Designing a minibinder against acyl-CoA dehydrogenase

The target is acyl-CoA dehydrogenase, possibly a single domain of it.

Target sequence: MAPRITTKEKILDVAEGLFAEYGFNDTSLRTITGKANVNLASVNYHFGDKKTLVRAVLDRYLEALMPSINRSLIELNARENYNMDEVFESLRLPLRALNDVRPNGTALFMLLIGRGYTDVQGHLRGFISTRYKEVMNLFMFSIMKANPELTAEQLFWRLHFTLGTCVFTMASSQALTEIAESKFEKEVDVKSVVDLLIPYLSAGMSVK

Starting binder: MKILTEEDFKELYELIKNEKKSAEEILKLLKEFVGDLSDEEVFDYYFYDVMRYIYLNGGDLEYIFELGNEIAKRL

Predicted structure:
Amino acid sequence: MAPRITTKEKILDVAEGLFAEYGFNDTSLRTITGKANVNLASVNYHFGDKKTLVRAVLDRYLEALMPSINRSLIELNARENYNMDEVFESLRLPLRALNDVRPNGTALFMLLIGRGYTDVQGHLRGFISTRYKEVMNLFMFSIMKANPELTAEQLFWRLHFTLGTCVFTMASSQALTEIAESKFEKEVDVKSVVDLLIPYLSAGMSVK
Amino acid sequence: MKILTEEDFKELYELIKNEKKSAEEILKLLKEFVGDLSDEEVFDYYFYDVMRYIYLNGGDLEYIFELGNEIAKRL
């Protein structure tokens, strides 16, 4: 009666959990194989090496996220005019929908993205930018149209400020909402952190 | 990386404002201004500023979008 998962999926699930808890550098293939109860030959067969496994773990989220963002941005750009708020609004539902990929998927995805920077996983940036080049180009075009005074250098920094804000707040959303509920004496839905963040990110991208 | 001058941007705009160029033609054209880089590097480092310059000077926005998309598909 338990759902049947493939060996590949089992390896991915175990690797994902270990990468989230310990980071990529401190998680060996041996630790993954031990916890997944598989041999190293099985990991090598499905993924080849650790870098490819890391990419595959992230891509389970990106394969859901990036097409969803792409559809939202295509829809946005069919309109004659829009502003930066509407560009970032196009991200709201795609980001919330990561919770449908895995339980707590939005927070977990952002934690793993943050691990990619703290563990100096430069191959991930190359992988994502190459595989999702069209979506990234559409997003950058949408930002340019909404704020044409924004130079490429400013865009580089503001995109990274955006990413850092998303990583911290979404990966820490449980703790942040608990603090907010205590301090302001009202209920805060953990999943609504994205909703609060969208207008802030838009304002940051629009700063003069 | 080479920083494109206002004169470079003007020249680029004049070359593309009235005639649709293919993805290959645009990448070749950009390399004439910025030098010895791969297609991906030229696109990643310079295309945004070129799009921005064209847009700010009244260029065809739909062409800019289509061009960027076609280049991205080829990379």

All structures and binding outcomes here come from computation, and none has been measured.

Problem: The first step changes the binder's Y to L at position 55. The tyrosine rests against the target's M144 and P148. Can a smaller hydrophobic residue do the same job?

Solution: The replacement is predicted to be deleterious, and no reliable complex emerges. Leucine may lack the reach and flat face needed to cover these residues. The starting design remains the current lead.

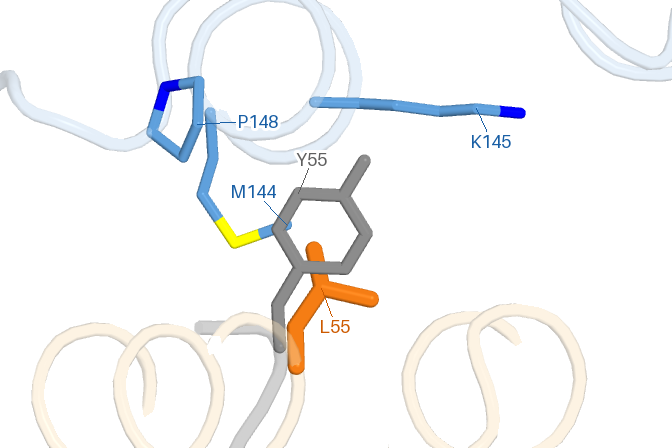
Y to L at position 55, overlaid on the earlier pose near target M144 and P148, with the old side chain gray, the new one orange and target residues blue. The close-ups each come from a single predicted structure, whose polar contacts are dashed; some don't hold up in repeat predictions, and the text doesn't count them.

Problem: The binder's G68, in its fourth helix, makes a backbone hydrogen bond to the target's N137. What follows from G to D at position 68?

Solution: The variant comes out behind in the prediction, with its placement uncertain. A charged carboxylate may be hard to accommodate where the chains approach so closely.

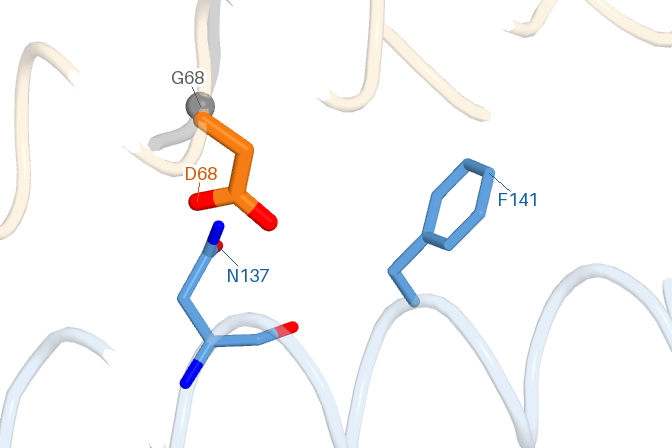
G to D at position 68, overlaid on the earlier pose beside target N137 and F141.

Problem: In the same helix, F65 lies against the target's hydrophobic L138 and F141. How does F to W at position 65 fare?

Solution: It falls behind in the prediction and yields no dependable binding mode. The larger ring system probably crowds this patch.

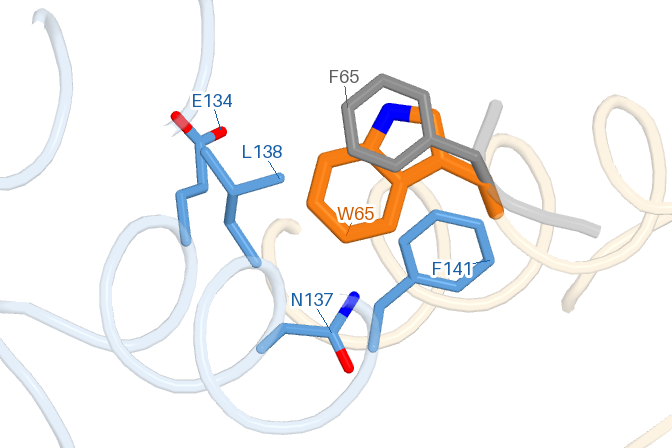
F to W at position 65, with target N137, L138 and F141.

Problem: The binder's R52, in its third helix, contacts the target's M144 and the loop from P148 to T151, hydrogen bonding to the backbone of P148, E149 and L150. What does R to S at position 52 do?

Solution: The predicted effect is deleterious, and the binder finds no clear seat. Serine is presumably too short to reach the loop's backbone.

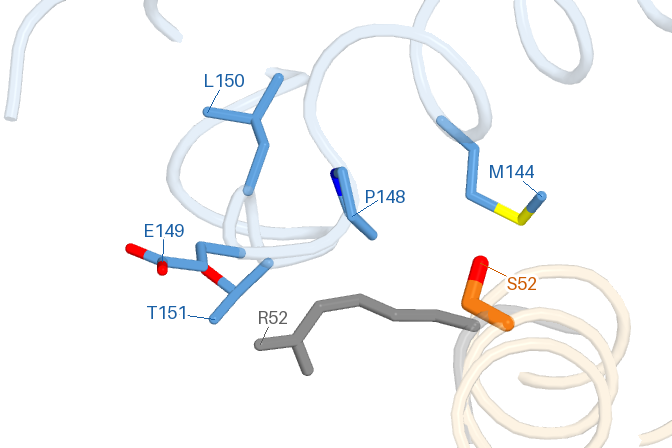
R to S at position 52, overlaid on the earlier pose by target M144 and the P148 to T151 loop.

Problem: Consider R to E at position 52. Can a longer polar residue of opposite charge take over arginine's bonds to that loop?

Solution: This variant also trails in the prediction, without a trustworthy complex. Backbone carbonyls need hydrogen bond donors, which glutamate lacks, and the target's E149 may repel it.

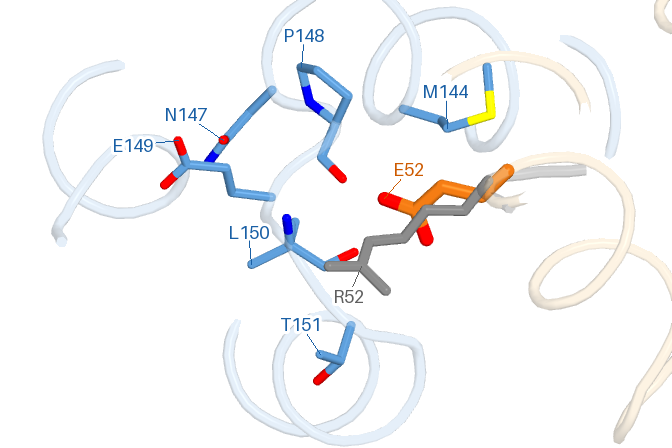
R to E at position 52, overlaid on the earlier pose near target P148, E149 and L150.

Problem: The binder's D44, in the third helix, forms a salt bridge with the target's K133. Does D to E at position 44, which keeps the charge, make a difference?

Solution: It is predicted to be deleterious, leaving the docking uncertain. The extra methylene may put the carboxylate in the wrong place for K133.

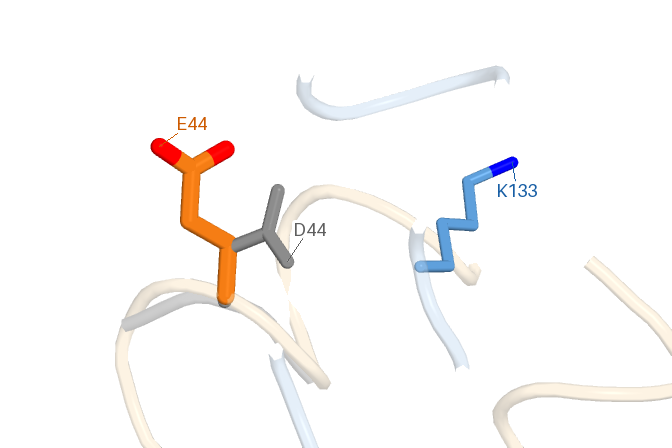
D to E at position 44, with target K133.

Problem: Return to the binder's F65, which touches the target's L138 and F141. What happens with F to L at position 65?

Solution: Leucine comes out ahead in the prediction and is carried into the current lead. It keeps both partners, and the binder's I64 now reaches F141, although R52 loses its contact with E149 and its bond to the L150 backbone. Taken with the tryptophan result, this suggests that less bulk lets the helix settle more comfortably.

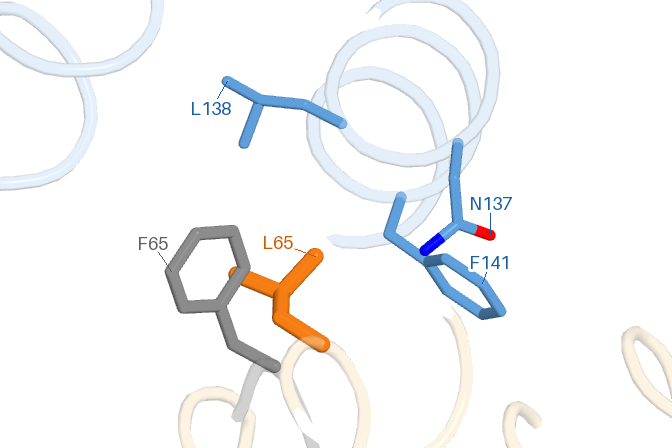
F to L at position 65, with target L138 and F141.

Problem: In the current lead, G68 only grazes the target's N137. What should we expect from G to S at position 68?

Solution: The replacement is predicted to be beneficial and is kept. S68 hydrogen bonds to N137, and R52 recovers its bonds to the E149 and L150 backbone, while I64 leaves F141. A small, neutral hydroxyl seems to suit a space where aspartate does not.

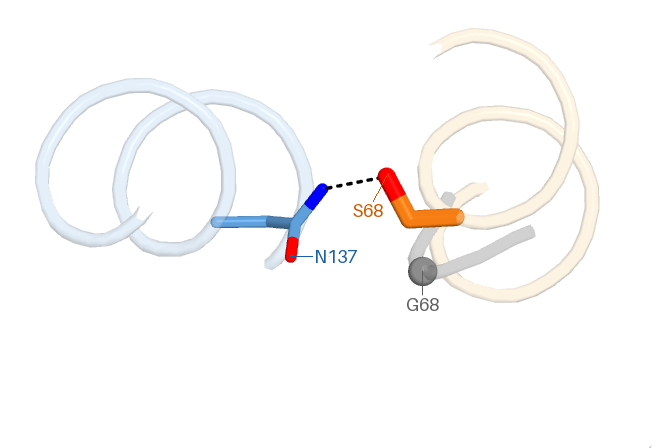
G to S at position 68, with target N137.

Problem: The binder's L61, early in the fourth helix, sits against the target's F141 and K145. How does L to P at position 61 play out?

Solution: Proline comes out behind in the prediction. It only brushes F141 and loses K145. I64 picks up F141, but the binder's distant E40 loses its hydrogen bond to T130 and salt bridge to K133. A small shift of the whole binder may be responsible.

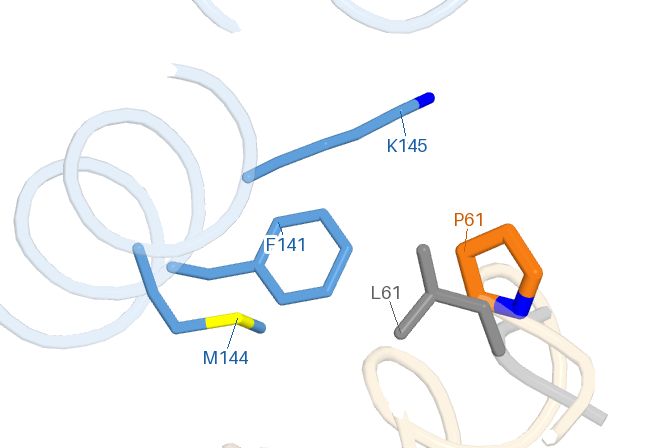
L to P at position 61, with target F141 and K145.

Problem: The binder's N69 hydrogen bonds to the target's N137. What does lengthening the amide, N to Q at position 69, do?

Solution: The prediction puts this variant ahead, and it becomes the current lead. Q69 keeps the bond to N137 and adds one to the backbone of the target's E134. The extra reach probably lets it link both residues.

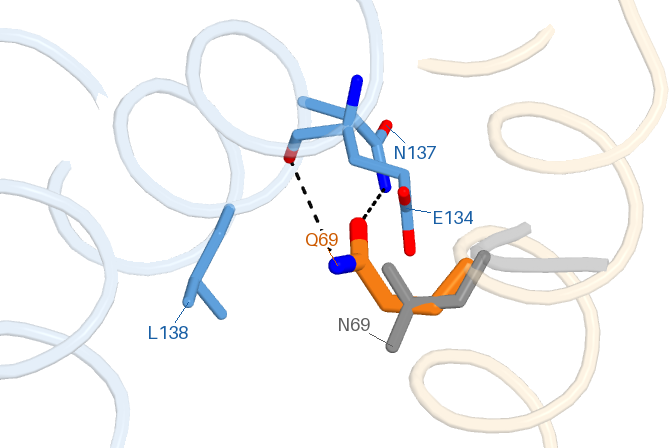
N to Q at position 69, with target E134 and N137.

Problem: With Q69 in place, L61 still touches the target's F141 and K145. What does L to P at position 61 do in this background?

Solution: It is predicted to be roughly neutral, so leucine stays. P61 touches K145, I64 takes over at F141, and L65 reaches the target's N77. This time E40 keeps its bonds, which may explain the difference. The cost of a replacement can depend on the rest of the design.

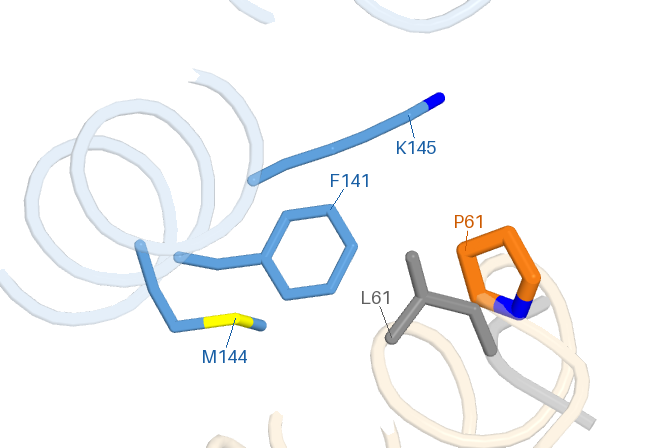
L to P at position 61, with target F141, M144 and K145.

Problem: R52 now lies against the target's M144, L150 and T151 and bonds to the backbone from P148 to L150. Is R to K at position 52 an even exchange?

Solution: Lysine comes out far behind in the prediction, with no credible docking. Positive charge alone appears insufficient. Arginine's broad guanidinium group can donate hydrogen bonds to several carbonyls along a loop, a span that lysine's amine cannot easily match.

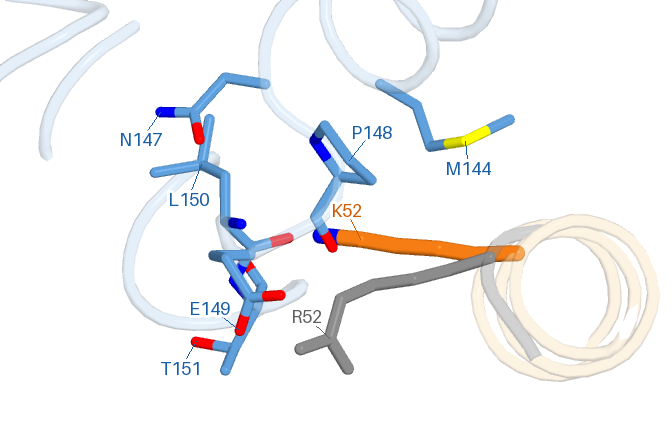
R to K at position 52, overlaid on the earlier pose along target P148 to T151.

Problem: The binder's L65 contacts the target's L138 and F141. Does an isomer, L to I at position 65, behave differently?

Solution: The replacement is predicted to be deleterious. I65 keeps L138 but loses F141, which the binder's F47 and Y48 now touch. D49 gains a bond to the target's A152 backbone, while E40 loses T130 and K133. Branching close to the backbone probably alters the fit, so shape matters as well as size.

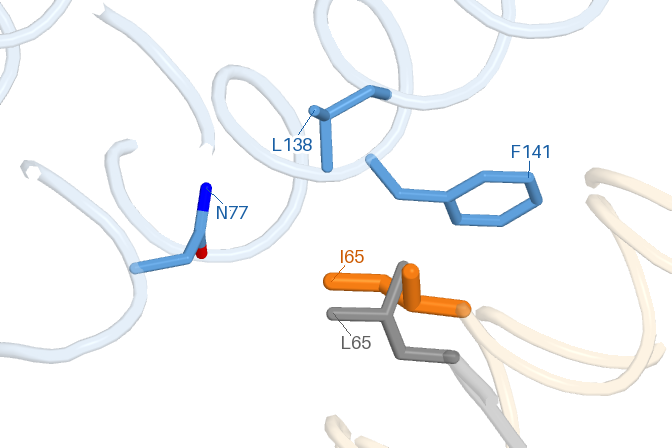
L to I at position 65, with target L138 and F141.

Problem: Besides bonding to the loop's backbone, R52 presses against the target's M144, L150 and T151. What about R to F at position 52?

Solution: The predicted effect is strongly deleterious, and no convincing complex forms. A phenyl ring offers surface but no hydrogen bond donors. Every replacement tried here points to a need for arginine's combination of reach and bonding.

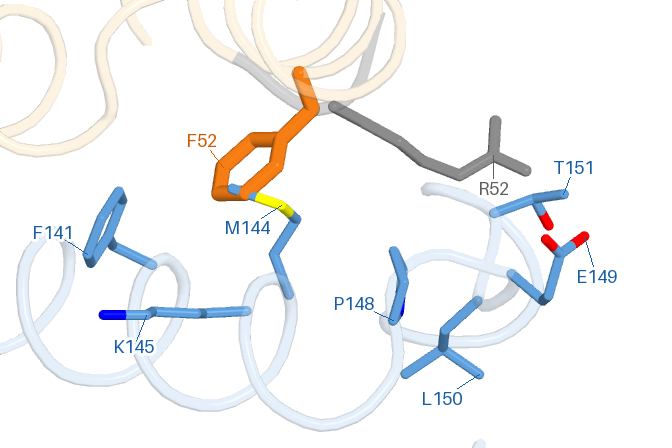
R to F at position 52, overlaid on the earlier pose near target M144 and P148 to T151.

Problem: The binder's F43, in the third helix, leans on the target's K133 and N137. How does F to I at position 43 fare?

Solution: It lands far behind in the prediction, with no settled placement. The flat ring likely covers lysine's hydrocarbon stem and the neighboring asparagine in a way that shorter, branched isoleucine cannot.

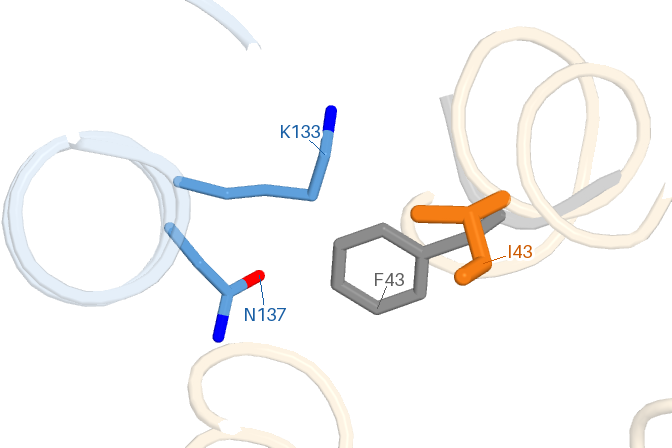
F to I at position 43, overlaid on the earlier pose by target K133 and N137.

Problem: The binder's terminal residue, L75, also touches the target's K133. What follows from L to N at position 75?

Solution: This is predicted to be strongly deleterious. N75 still touches K133, but E40 loses its salt bridge there and Y48 loses the target's M140. R52 gains contact with E149, and the S68 backbone bonds to N137. Leucine may help hold K133 in place, though the contacts do not fully explain so large a drop.

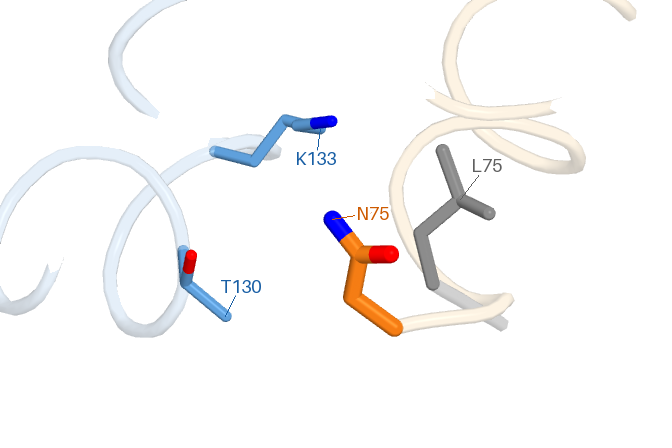
L to N at position 75, with target T130 and K133.

Problem: D44 still pairs with the target's K133. What does reversing the charge, D to K at position 44, do?

Solution: The variant comes out behind in the prediction and docks differently. K44 forms a salt bridge with the target's E80 and hydrogen bonds to N81, while its backbone bonds to K145. Repulsion from K133 plausibly disfavors the original arrangement, and the new contacts do not compensate.

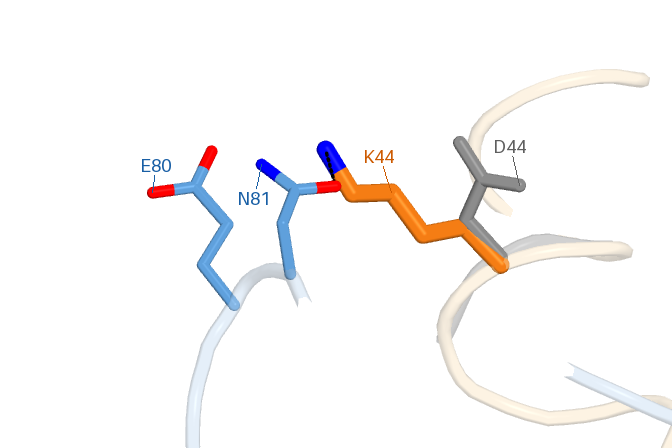
D to K at position 44, with the old binder overlaid on the new pose near target E80 and N81.

Problem: The binder's Y48 nestles among the target's M140, M144, A152 and L155 and hydrogen bonds to the L150 backbone. What happens with Y to W at position 48?

Solution: The prediction leaves it far behind, without a reliable binding mode. Tryptophan is probably too wide for this site, and it lacks tyrosine's hydroxyl.

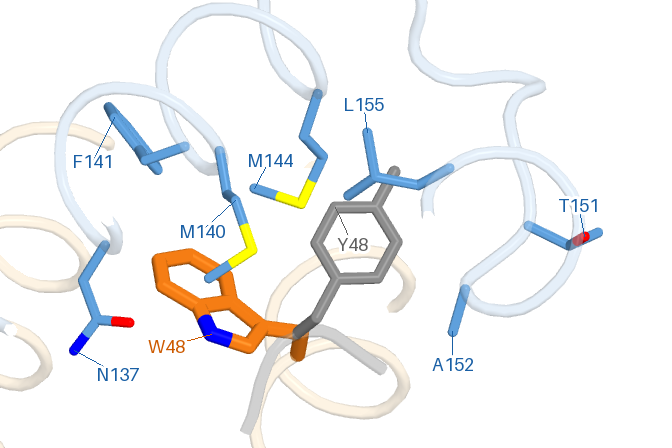
Y to W at position 48, with target M140, M144, A152 and L155.

The best design overall carries F to L at position 65, G to S at position 68 and N to Q at position 69. It comes out far ahead of the start in the prediction, with a confidently modelled interface.

Final binder: MKILTEEDFKELYELIKNEKKSAEEILKLLKEFVGDLSDEEVFDYYFYDVMRYIYLNGGDLEYILELSQEIAKRL

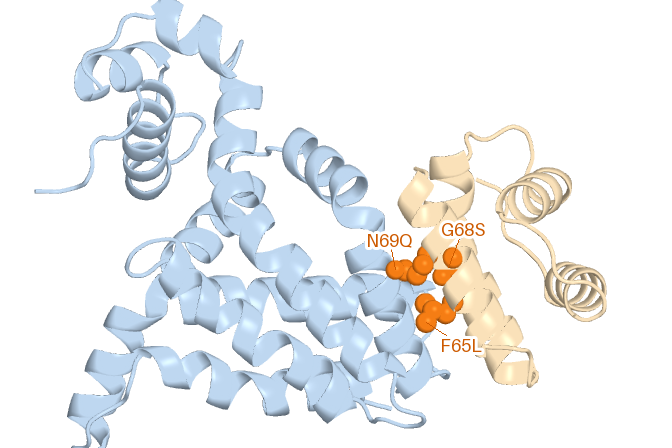
The final complex, with the target pale blue, the binder pale orange and side chains that differ from the start as orange spheres.

What does this target want from a binder? At its P148 to T151 loop and the adjoining hydrophobic surface, the predictions favor arginine at binder position 52 to bond to the backbone, with tyrosines at 48 and 55. Around the target's K133, they favor aspartate at 44, phenylalanine at 43 and leucine at 75, with E40's salt bridge intact. Along the target helix from E134 to F141, they favor leucine at 65 for the hydrophobic patch, and neutral serine at 68 and glutamine at 69 for hydrogen bonds to N137. Leucine at 61 is the safer choice, since proline is neutral at best.

The predictions argue against tryptophan at 48 or 65, isoleucine at 43 or 65, a shorter leucine at 55, aspartate at 68 and a polar asparagine at 75. They also disfavor giving up R52 or D44, even for a residue of the same charge.